A leucine near the end of a helix, with a second leucine beside it and charged residues close by, marks this site on a methylated-DNA-[protein]-cysteine S-methyltransferase DNA binding domain-containing protein from the Microgenomates group. The binder is a nanobody, numbered sequentially rather than by an antibody scheme. All structures and outcomes here are computed, not measured, and may be mistaken.

Target: MQDQLKQRIIEIVKKIPAGKVATYGQIAEMVGIRDARMVARAISGNEDPEIPCHRLVKADGLLALNYSKGDWREDRKKLLLEGVGFLAERRVDLERSRCEY

Starting nanobody: QVQLQESGGGLVQAGGSLRLSCAASGTISSDYVDGWYRQAPGKQREWVAGILTDGDTDYADFVKGRFTISRDNAKNTVFLQMNSLKPEDTAVYYCNRHRYLESPEQGPWGKGTQVTVSS

The predicted pose of the binder on its target:
Amino acid sequence: MQDQLKQRIIEIVKKIPAGKVATYGQIAEMVGIRDARMVARAISGNEDPEIPCHRLVKADGLLALNYSKGDWREDRKKLLLEGVGFLAERRVDLERSRCEY
Amino acid sequence: QVQLQESGGGLVQAGGSLRLSCAASGTISSDYVDGWYRQAPGKQREWVAGILTDGDTDYADFVKGRFTISRDNAKNTVFLQMNSLKPEDTAVYYCNRHRYLESPEQGPWGKGTQVTVSS
Repeated sequence: MQDQLKQRIIEIVKKIPAGKVATYGQIAEMVGIRDARMVARAISGNEDPEIPCHRLVKADGLLALNYSKGDWREDRKKLLLEGVGFLAERRVDLERSRCEY
Repeated sequence: QVQLQESGGGLVQAGGSLRLSCAASGTISSDYVDGWYRQAPGKQREWVAGILTDGDTDYADFVKGRFTISRDNAKNTVFLQMNSLKPEDTAVYYCNRHRYLESPEQGPWGKGTQVTVSS
């Protein structure tokens, strides 16, 4: 049960296209859970490069500090390269770059 | 205001290679991203590759290992080396340059260059 939830989260995250982002809350809603922190825990410590954890952001577009290598600047570089827009150094422009479901 | 012009497209057999160029005129005084995008008929424009002012690069999964983005700063020109071309690479290829605090939707975009890969 818990492993199936984690796998569903991973499969949705894998489908976030380059150039788009999703919030942890969007993923939580899609898998039917209320606690967006469970999405963060499911991908925490991920080292699989095929899972684009850098495309997950907090509700207000802020880059999370601790979910990839612990360096939001590397996530920012990946997002910039993919054409994701920013409003500030650590804040994605969700209006332009949010993945629609 | 930056203006962009793509060139180097054409017709090539599957397995072949092409090198696209994007000549930029004008200047940007802040950090920017150069990117290649493509659009096939009836599809949305999709990201192919990007390069930052510091030289870092990244690629869409469907082109990794086959395409290489590069930039010649002295000529203000961005390149896309396309190897091992497949028929599904057929599209109009566009380049884009934008500031870090903007998005590619705001332009500028080049006019595009057609790449056609025959089977």

At the outset, the binder's framework W47 rests against target A18, L81 and E82 and hydrogen-bonds to the L81 backbone. CDR1's V33 meets target L80, CDR2 faces K77 and L81, and CDR3 reaches toward F86 and R96.

## Across two loops

What do D56S in CDR2 and H98R, L101G and Q106E in CDR3 do? D56 forms a salt bridge with target K77, H98 grazes G83, L101 contacts F86 and A88, and Q106 lies against R96.

The variant outperforms the start in silico and becomes the working design. S56 gives up the salt bridge, but R98 hydrogen-bonds to the target's L80 backbone, G101 pairs backbone to backbone with F86, and E106 bridges to R96. These polar contacts probably help, though no substitution is isolated.

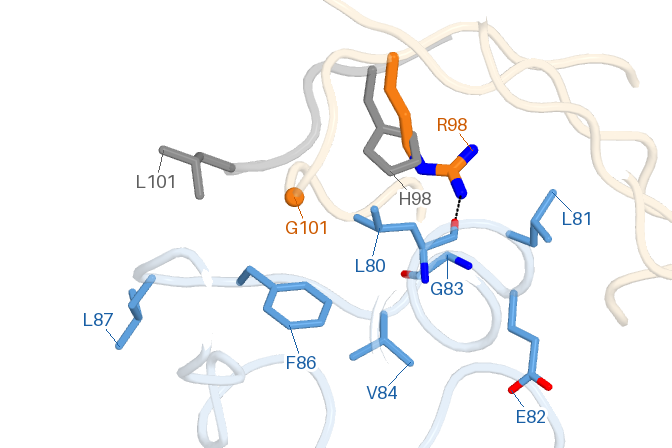
L101G and H98R near target L80, G83 and F86, with old side chains gray, new ones orange and target residues blue. Here and below, any dashes link polar atoms that lie close in one sampled model; only those that persist from model to model count as bonds in the text.

## Moving an arginine

How about I51H in CDR2, with R98G and Y100R in CDR3? I51 skims target L81, R98 bonds to the L80 backbone, and Y100 leans on L80.

This variant underperforms badly in silico, and no reliable complex emerges. Glycine cannot supply arginine's side-chain hydrogen bond, which is one possible cause.

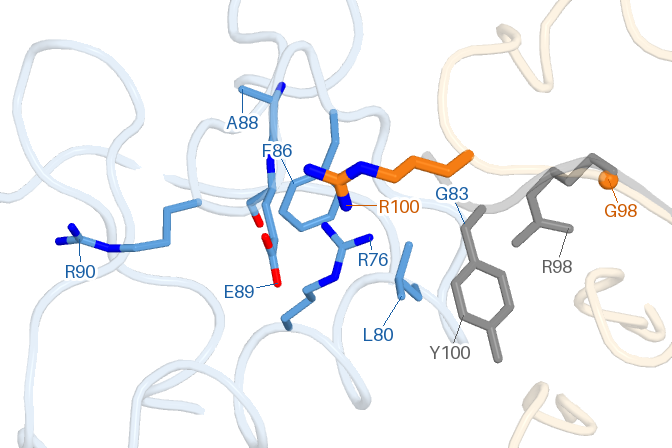
Y100R and R98G overlaid on the earlier pose, near target R76, L80 and G83.

## Arginine in CDR2

What follows from L52R and G101S? L52 nestles against target K77 and L81, while G101 bonds to the F86 backbone.

In silico, it underperforms by a wide margin, with its placement uncertain. Arginine would bring positive charge beside target K77, and serine may restrict a backbone that glycine leaves free.

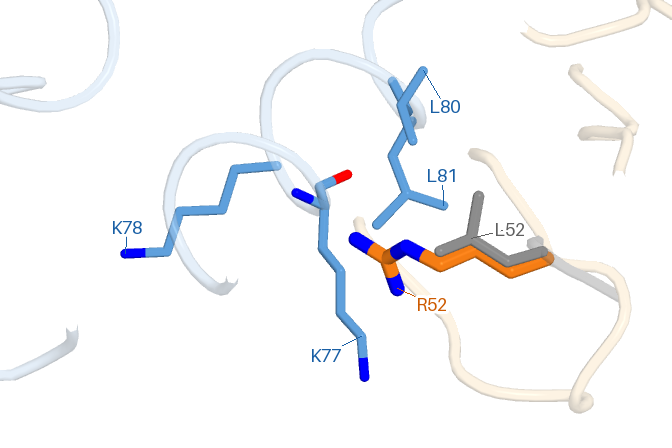
L52R overlaid on the earlier pose, beside target K77 and L81.

## Two rings

Suppose we try L52H and E106Y? L52 contacts target K77 and L81, and E106 pairs with R96.

The pair underperforms severely in silico and finds no dependable binding position. Losing either the aliphatic contact or the charge pair could be responsible.

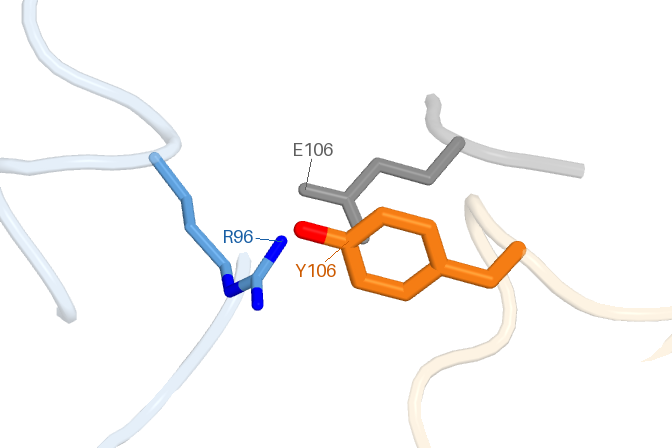
E106Y overlaid on the earlier pose, beside target R96.

## Two hydroxyls

What happens when S56A and T57V remove two CDR2 hydroxyls? Both old residues brush target L81, and S56 also brushes K77.

The variant roughly matches the working design in silico and is not kept. A56 and V57 still only skim L81, so the hydroxyls seem to contribute little here.

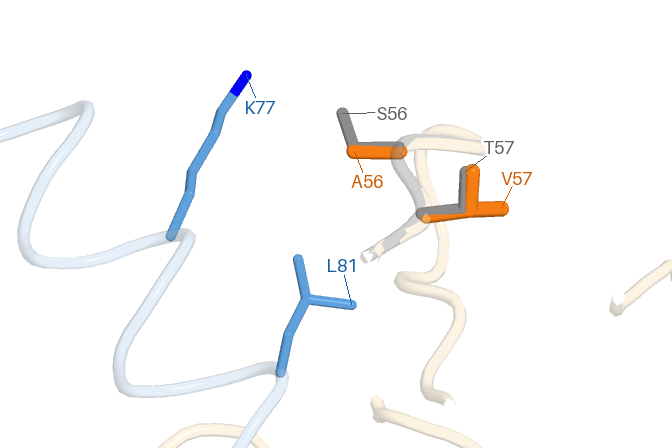
S56A and T57V near target K77 and L81.

## Charges in CDR2

How does D54S, D58K and S103L fare as a set? D54 bridges to target K77, D58 contacts L81 close to the like-charged E82, and CDR3's S103 grazes G83, G85 and R96.

It comes out about level in silico, so the working design stands. S54 has no lasting contact, while L103 meets target G85 and R96. K58 bridges to E82 and contacts K78 and L81, but approaches the positive R55. Gains and losses may cancel.

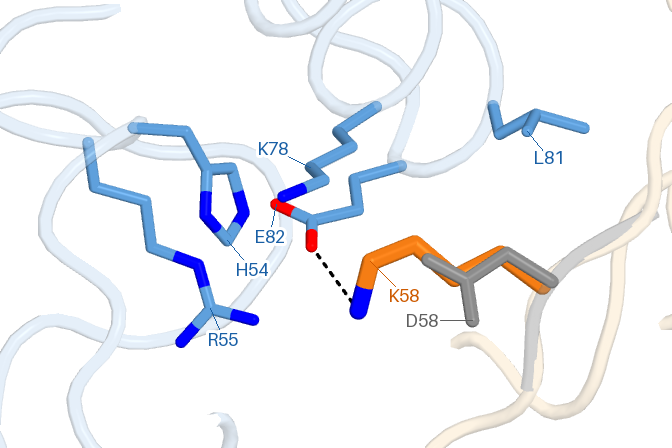
D58K among target R55, K78, L81 and E82.

## Reshaping CDR3

What of Y100P, P104A and E105D? Y100 rests on target L80, P104 rests on G83, and E105 just reaches R96.

Together they outperform the working design in silico and are carried forward. P100 keeps the L80 contact, A104 hydrogen-bonds to the target's G83 backbone, and D105 bridges to K20. Unlike proline, alanine has a backbone NH to donate, which may explain the new bond. Elsewhere, binder S56 gains a hydrogen bond to K77 and V33 loses L80.

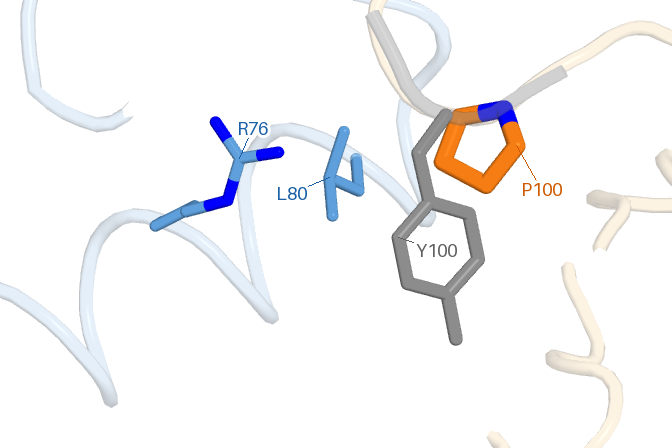
Y100P beside target R76 and L80.

## Larger side chains

Is there room for L52Y, T57L and G101F? L52 sits against target K77 and L81, T57 brushes L81, and G101 bonds to the F86 backbone.

The variant underperforms sharply in silico, and its binding geometry is uncertain. All three side chains grow, so crowding is plausible.

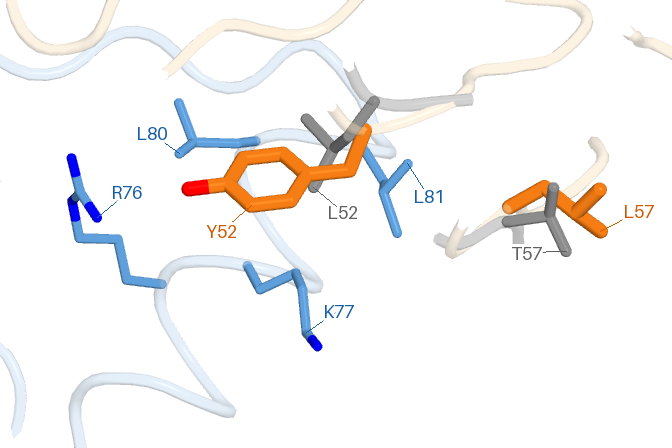
L52Y and T57L near target K77, L80 and L81.

## Both glycines

What comes of G50H and T57V in CDR2, with R98H and G101V? G50 and T57 skim target L81, R98 bonds to the L80 backbone, and G101 to that of F86.

Here the variant underperforms heavily in silico, with no trustworthy pose. T57V was tolerated earlier, which points toward the replaced glycines or the lost arginine.

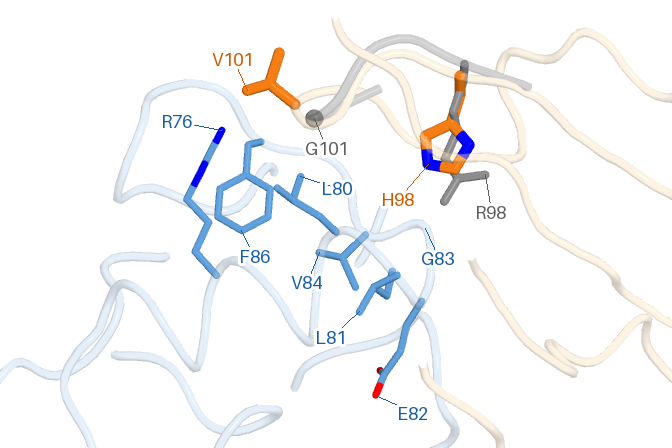
G101V and R98H overlaid on the earlier pose, near target L80, G83 and F86.

## Two acids

What if D58G and E102M remove two negative charges? D58 contacts target L81 near E82, while CDR3's E102 grazes G83 through G85.

The variant outperforms in silico and takes over as the working design. G58 and M102 touch the target only lightly. Binder V33 regains L80, and R98 adds contact with G83 and a bond to the V84 backbone, although the S56–K77 and G101–F86 bonds and the P100–L80 contact go. Relieving repulsion from target E82 may help, but the variant carrying D58K also relieved it and only drew level.

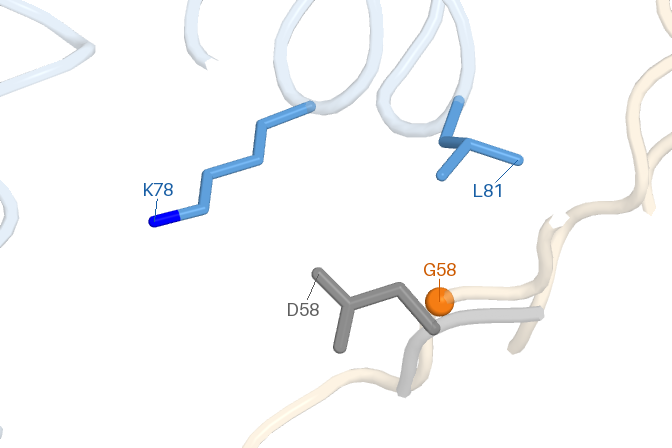
D58G near target K78 and L81.

## Rings in CDR3

Where do T57I, S103Y and A104H lead? T57 brushes target L81, S103 skims G83 through G85, R96 and S97, and A104 bonds to the G83 backbone.

This set underperforms in silico. I57 remains peripheral, H104 keeps the backbone bond, and Y103 bonds to the target's G19 backbone while contacting G83, V84 and R96. Binder D105 loses its bridge to K20, which may outweigh the added contact.

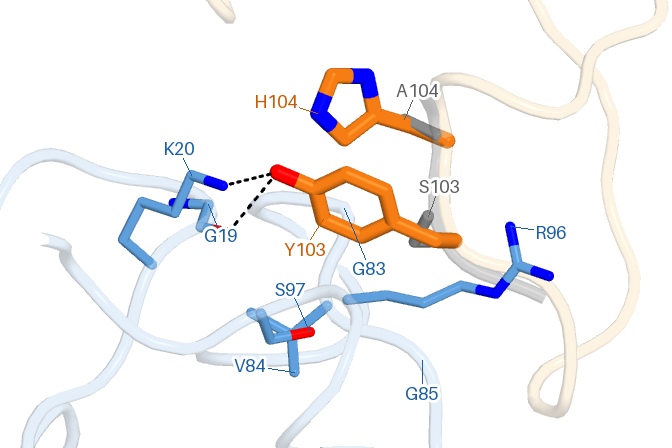
S103Y and A104H near target G19, K20, G83 and R96.

## Charges in CDR3

And T57F, P100D and S103R? T57 and S103 make only glancing contacts, while P100 now holds a backbone hydrogen bond with target F86.

In silico the combination underperforms. F57 stays marginal and D100 bridges to target R76, but R103 presses against the like-charged R96. Binder R98 loses its V84 bond and D105 its K20 bridge, so one new charge pair seems insufficient compensation.

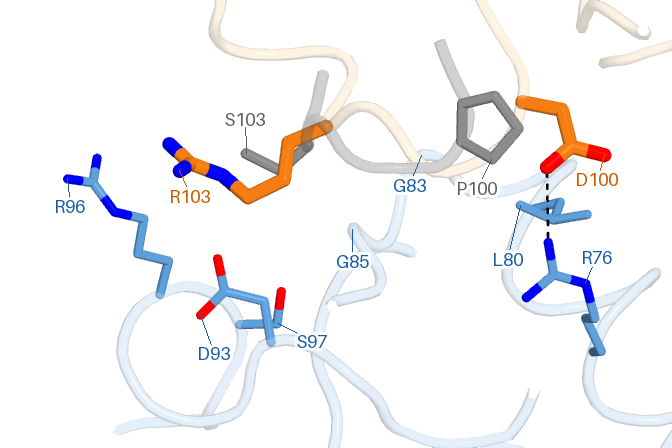
S103R and P100D near target R76, L80 and R96.

## Around target K77

What do L52Y, D54A, S56K and G101R bring? L52 contacts target K77 and L81, D54 bridges to K77, S56 brushes both, and G101 now only grazes G85 and F86.

The variant underperforms by a long way in silico. Y52 shifts to target L80, A54 loses contact, K56 sits near K77, and R101 adds little. Trading attraction to K77 for repulsion probably contributes.

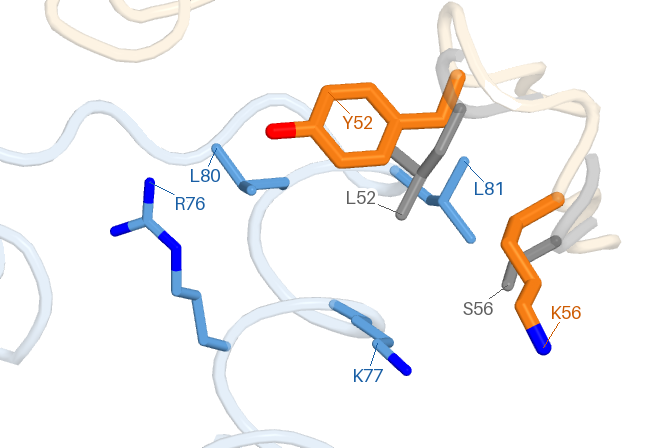
L52Y and S56K near target K77, L80 and L81.

## An amide and a leucine

How does the interface respond to D54Q and A104L? D54 pairs with target K77, and A104 lies against G83, bonded to its backbone.

It is a large step down, with the variant underperforming in silico. Q54 and L104 hardly reach those partners, and the binder's P100–F86 bond and D105–K20 bridge disappear. Since variants with D54S and A104H fared less badly, the wider loosening of CDR3 may matter most.

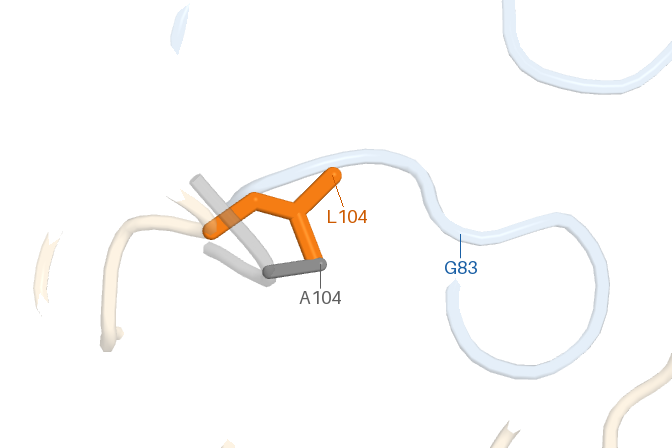
A104L beside target G83, with the old binder overlaid on the new pose.

## Along CDR3

What about R98P, G101A, S103D and E106D? R98 bonds to the backbone of target L80, G83 and V84, E106 bridges to R96, and G101 and S103 touch lightly.

The result underperforms drastically in silico and cannot be placed with confidence. Proline offers none of arginine's hydrogen-bond donors, making R98P a likely contributor.

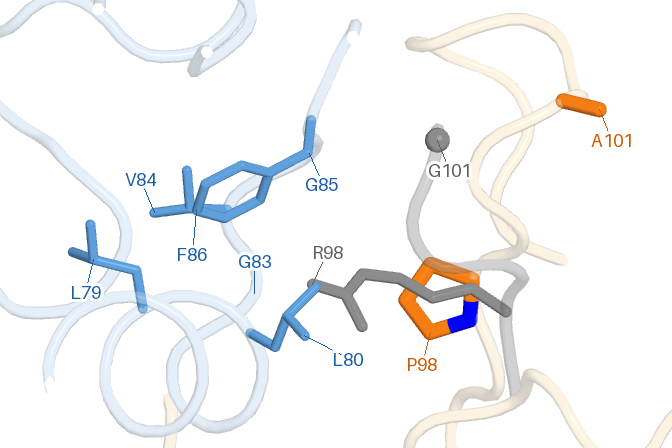
R98P and G101A overlaid on the earlier pose, near target L80, G83, V84 and F86.

## Methionine in CDR2

What is the effect of L52M, S56G and G101L? L52 contacts target K77 and L81, S56 skims both, and G101 skims G85 and F86.

In silico this variant underperforms greatly. Yet M52 keeps both partners, G56 still brushes target L81, and L101 grazes F86 and A88. The contacts do not explain the drop.

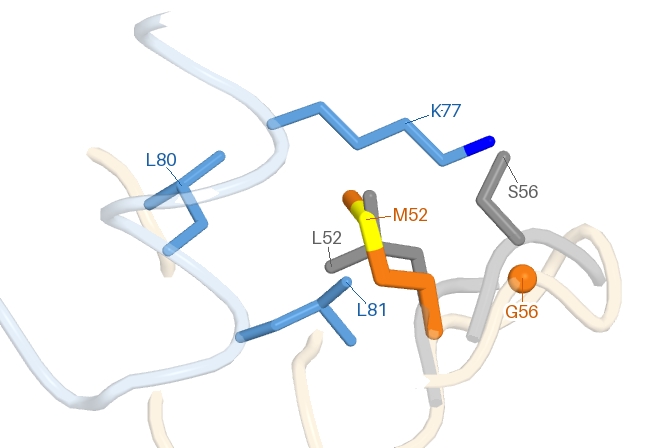
L52M and S56G near target K77 and L81.

## Redistributing charge

How do G50R, D54E and D105S play out? G50 brushes target L81, D54 bridges to K77, and D105 bridges to K20.

They underperform steeply in silico, leaving no credible pose. Arginine may not fit where glycine sits, and serine cannot form the salt bridge to K20.

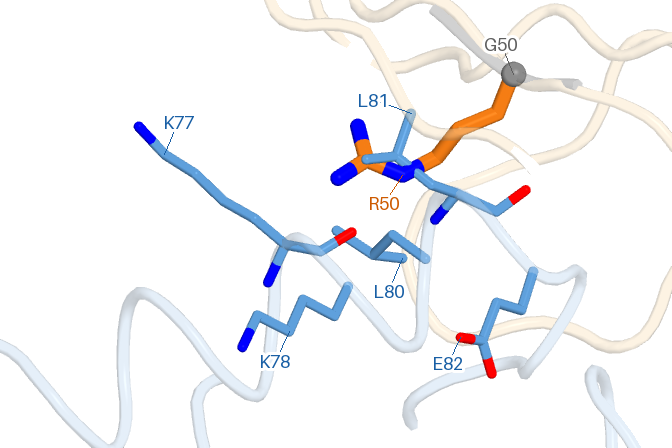
G50R overlaid on the earlier pose, near target K77, L81 and E82.

## Branched side chains

What do we get from L52V and T57L? L52 lies against target K77 and L81, and T57 grazes L81.

The pair underperforms in silico. V52 keeps L81 but loses K77, while L57 stays peripheral. Binder K64 gains a bridge to target E50, but the V33–L80 contact and R98–V84 bond go. The shorter valine may let the binder shift.

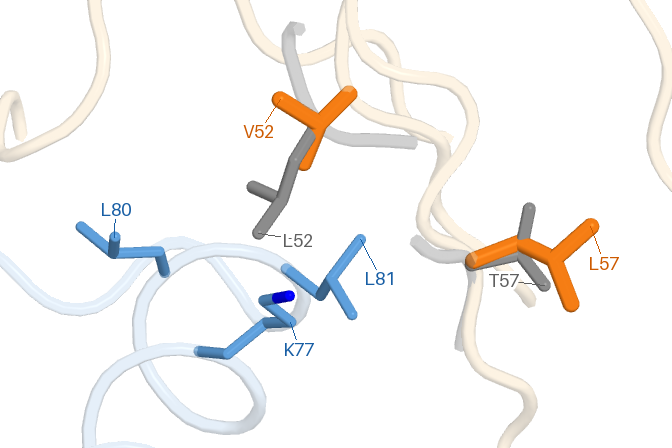
L52V and T57L near target K77, L80 and L81.

## What the site asks for

The best design overall carries D56S, D58G, H98R, Y100P, L101G, E102M, P104A, E105D and Q106E. It far outperforms the start in silico, with a confidently modelled interface.

Final nanobody: QVQLQESGGGLVQAGGSLRLSCAASGTISSDYVDGWYRQAPGKQREWVAGILTDGSTGYADFVKGRFTISRDNAKNTVFLQMNSLKPEDTAVYYCNRRRPGMSADEGPWGKGTQVTVSS

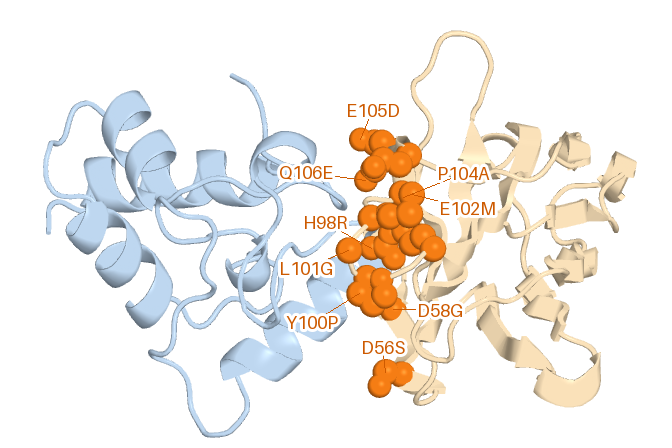
The final complex, with the target pale blue, the binder pale orange and side chains that differ from the start as orange spheres.

The predictions favor covering target L80 and L81 with binder V33, W47 and L52, though V33 and W47 are never varied. They also favor hydrogen bonds to the target's backbone: R98 reaches L80, G83 and V84, A104 pairs with G83, and P100 with F86. Around this core, binder acids meet target bases, D54 with K77, D105 with K20 and E106 with R96, although one variant loses D54 without an overall cost.

Because substitutions always come in groups, individual roles remain inferences. Still, the predictions favor keeping L52, R98 and the glycines at binder positions 50 and 101. They argue against an acid beside target E82, positive charge next to K77 or R96, and added CDR3 bulk that comes at the cost of the salt bridge to K20.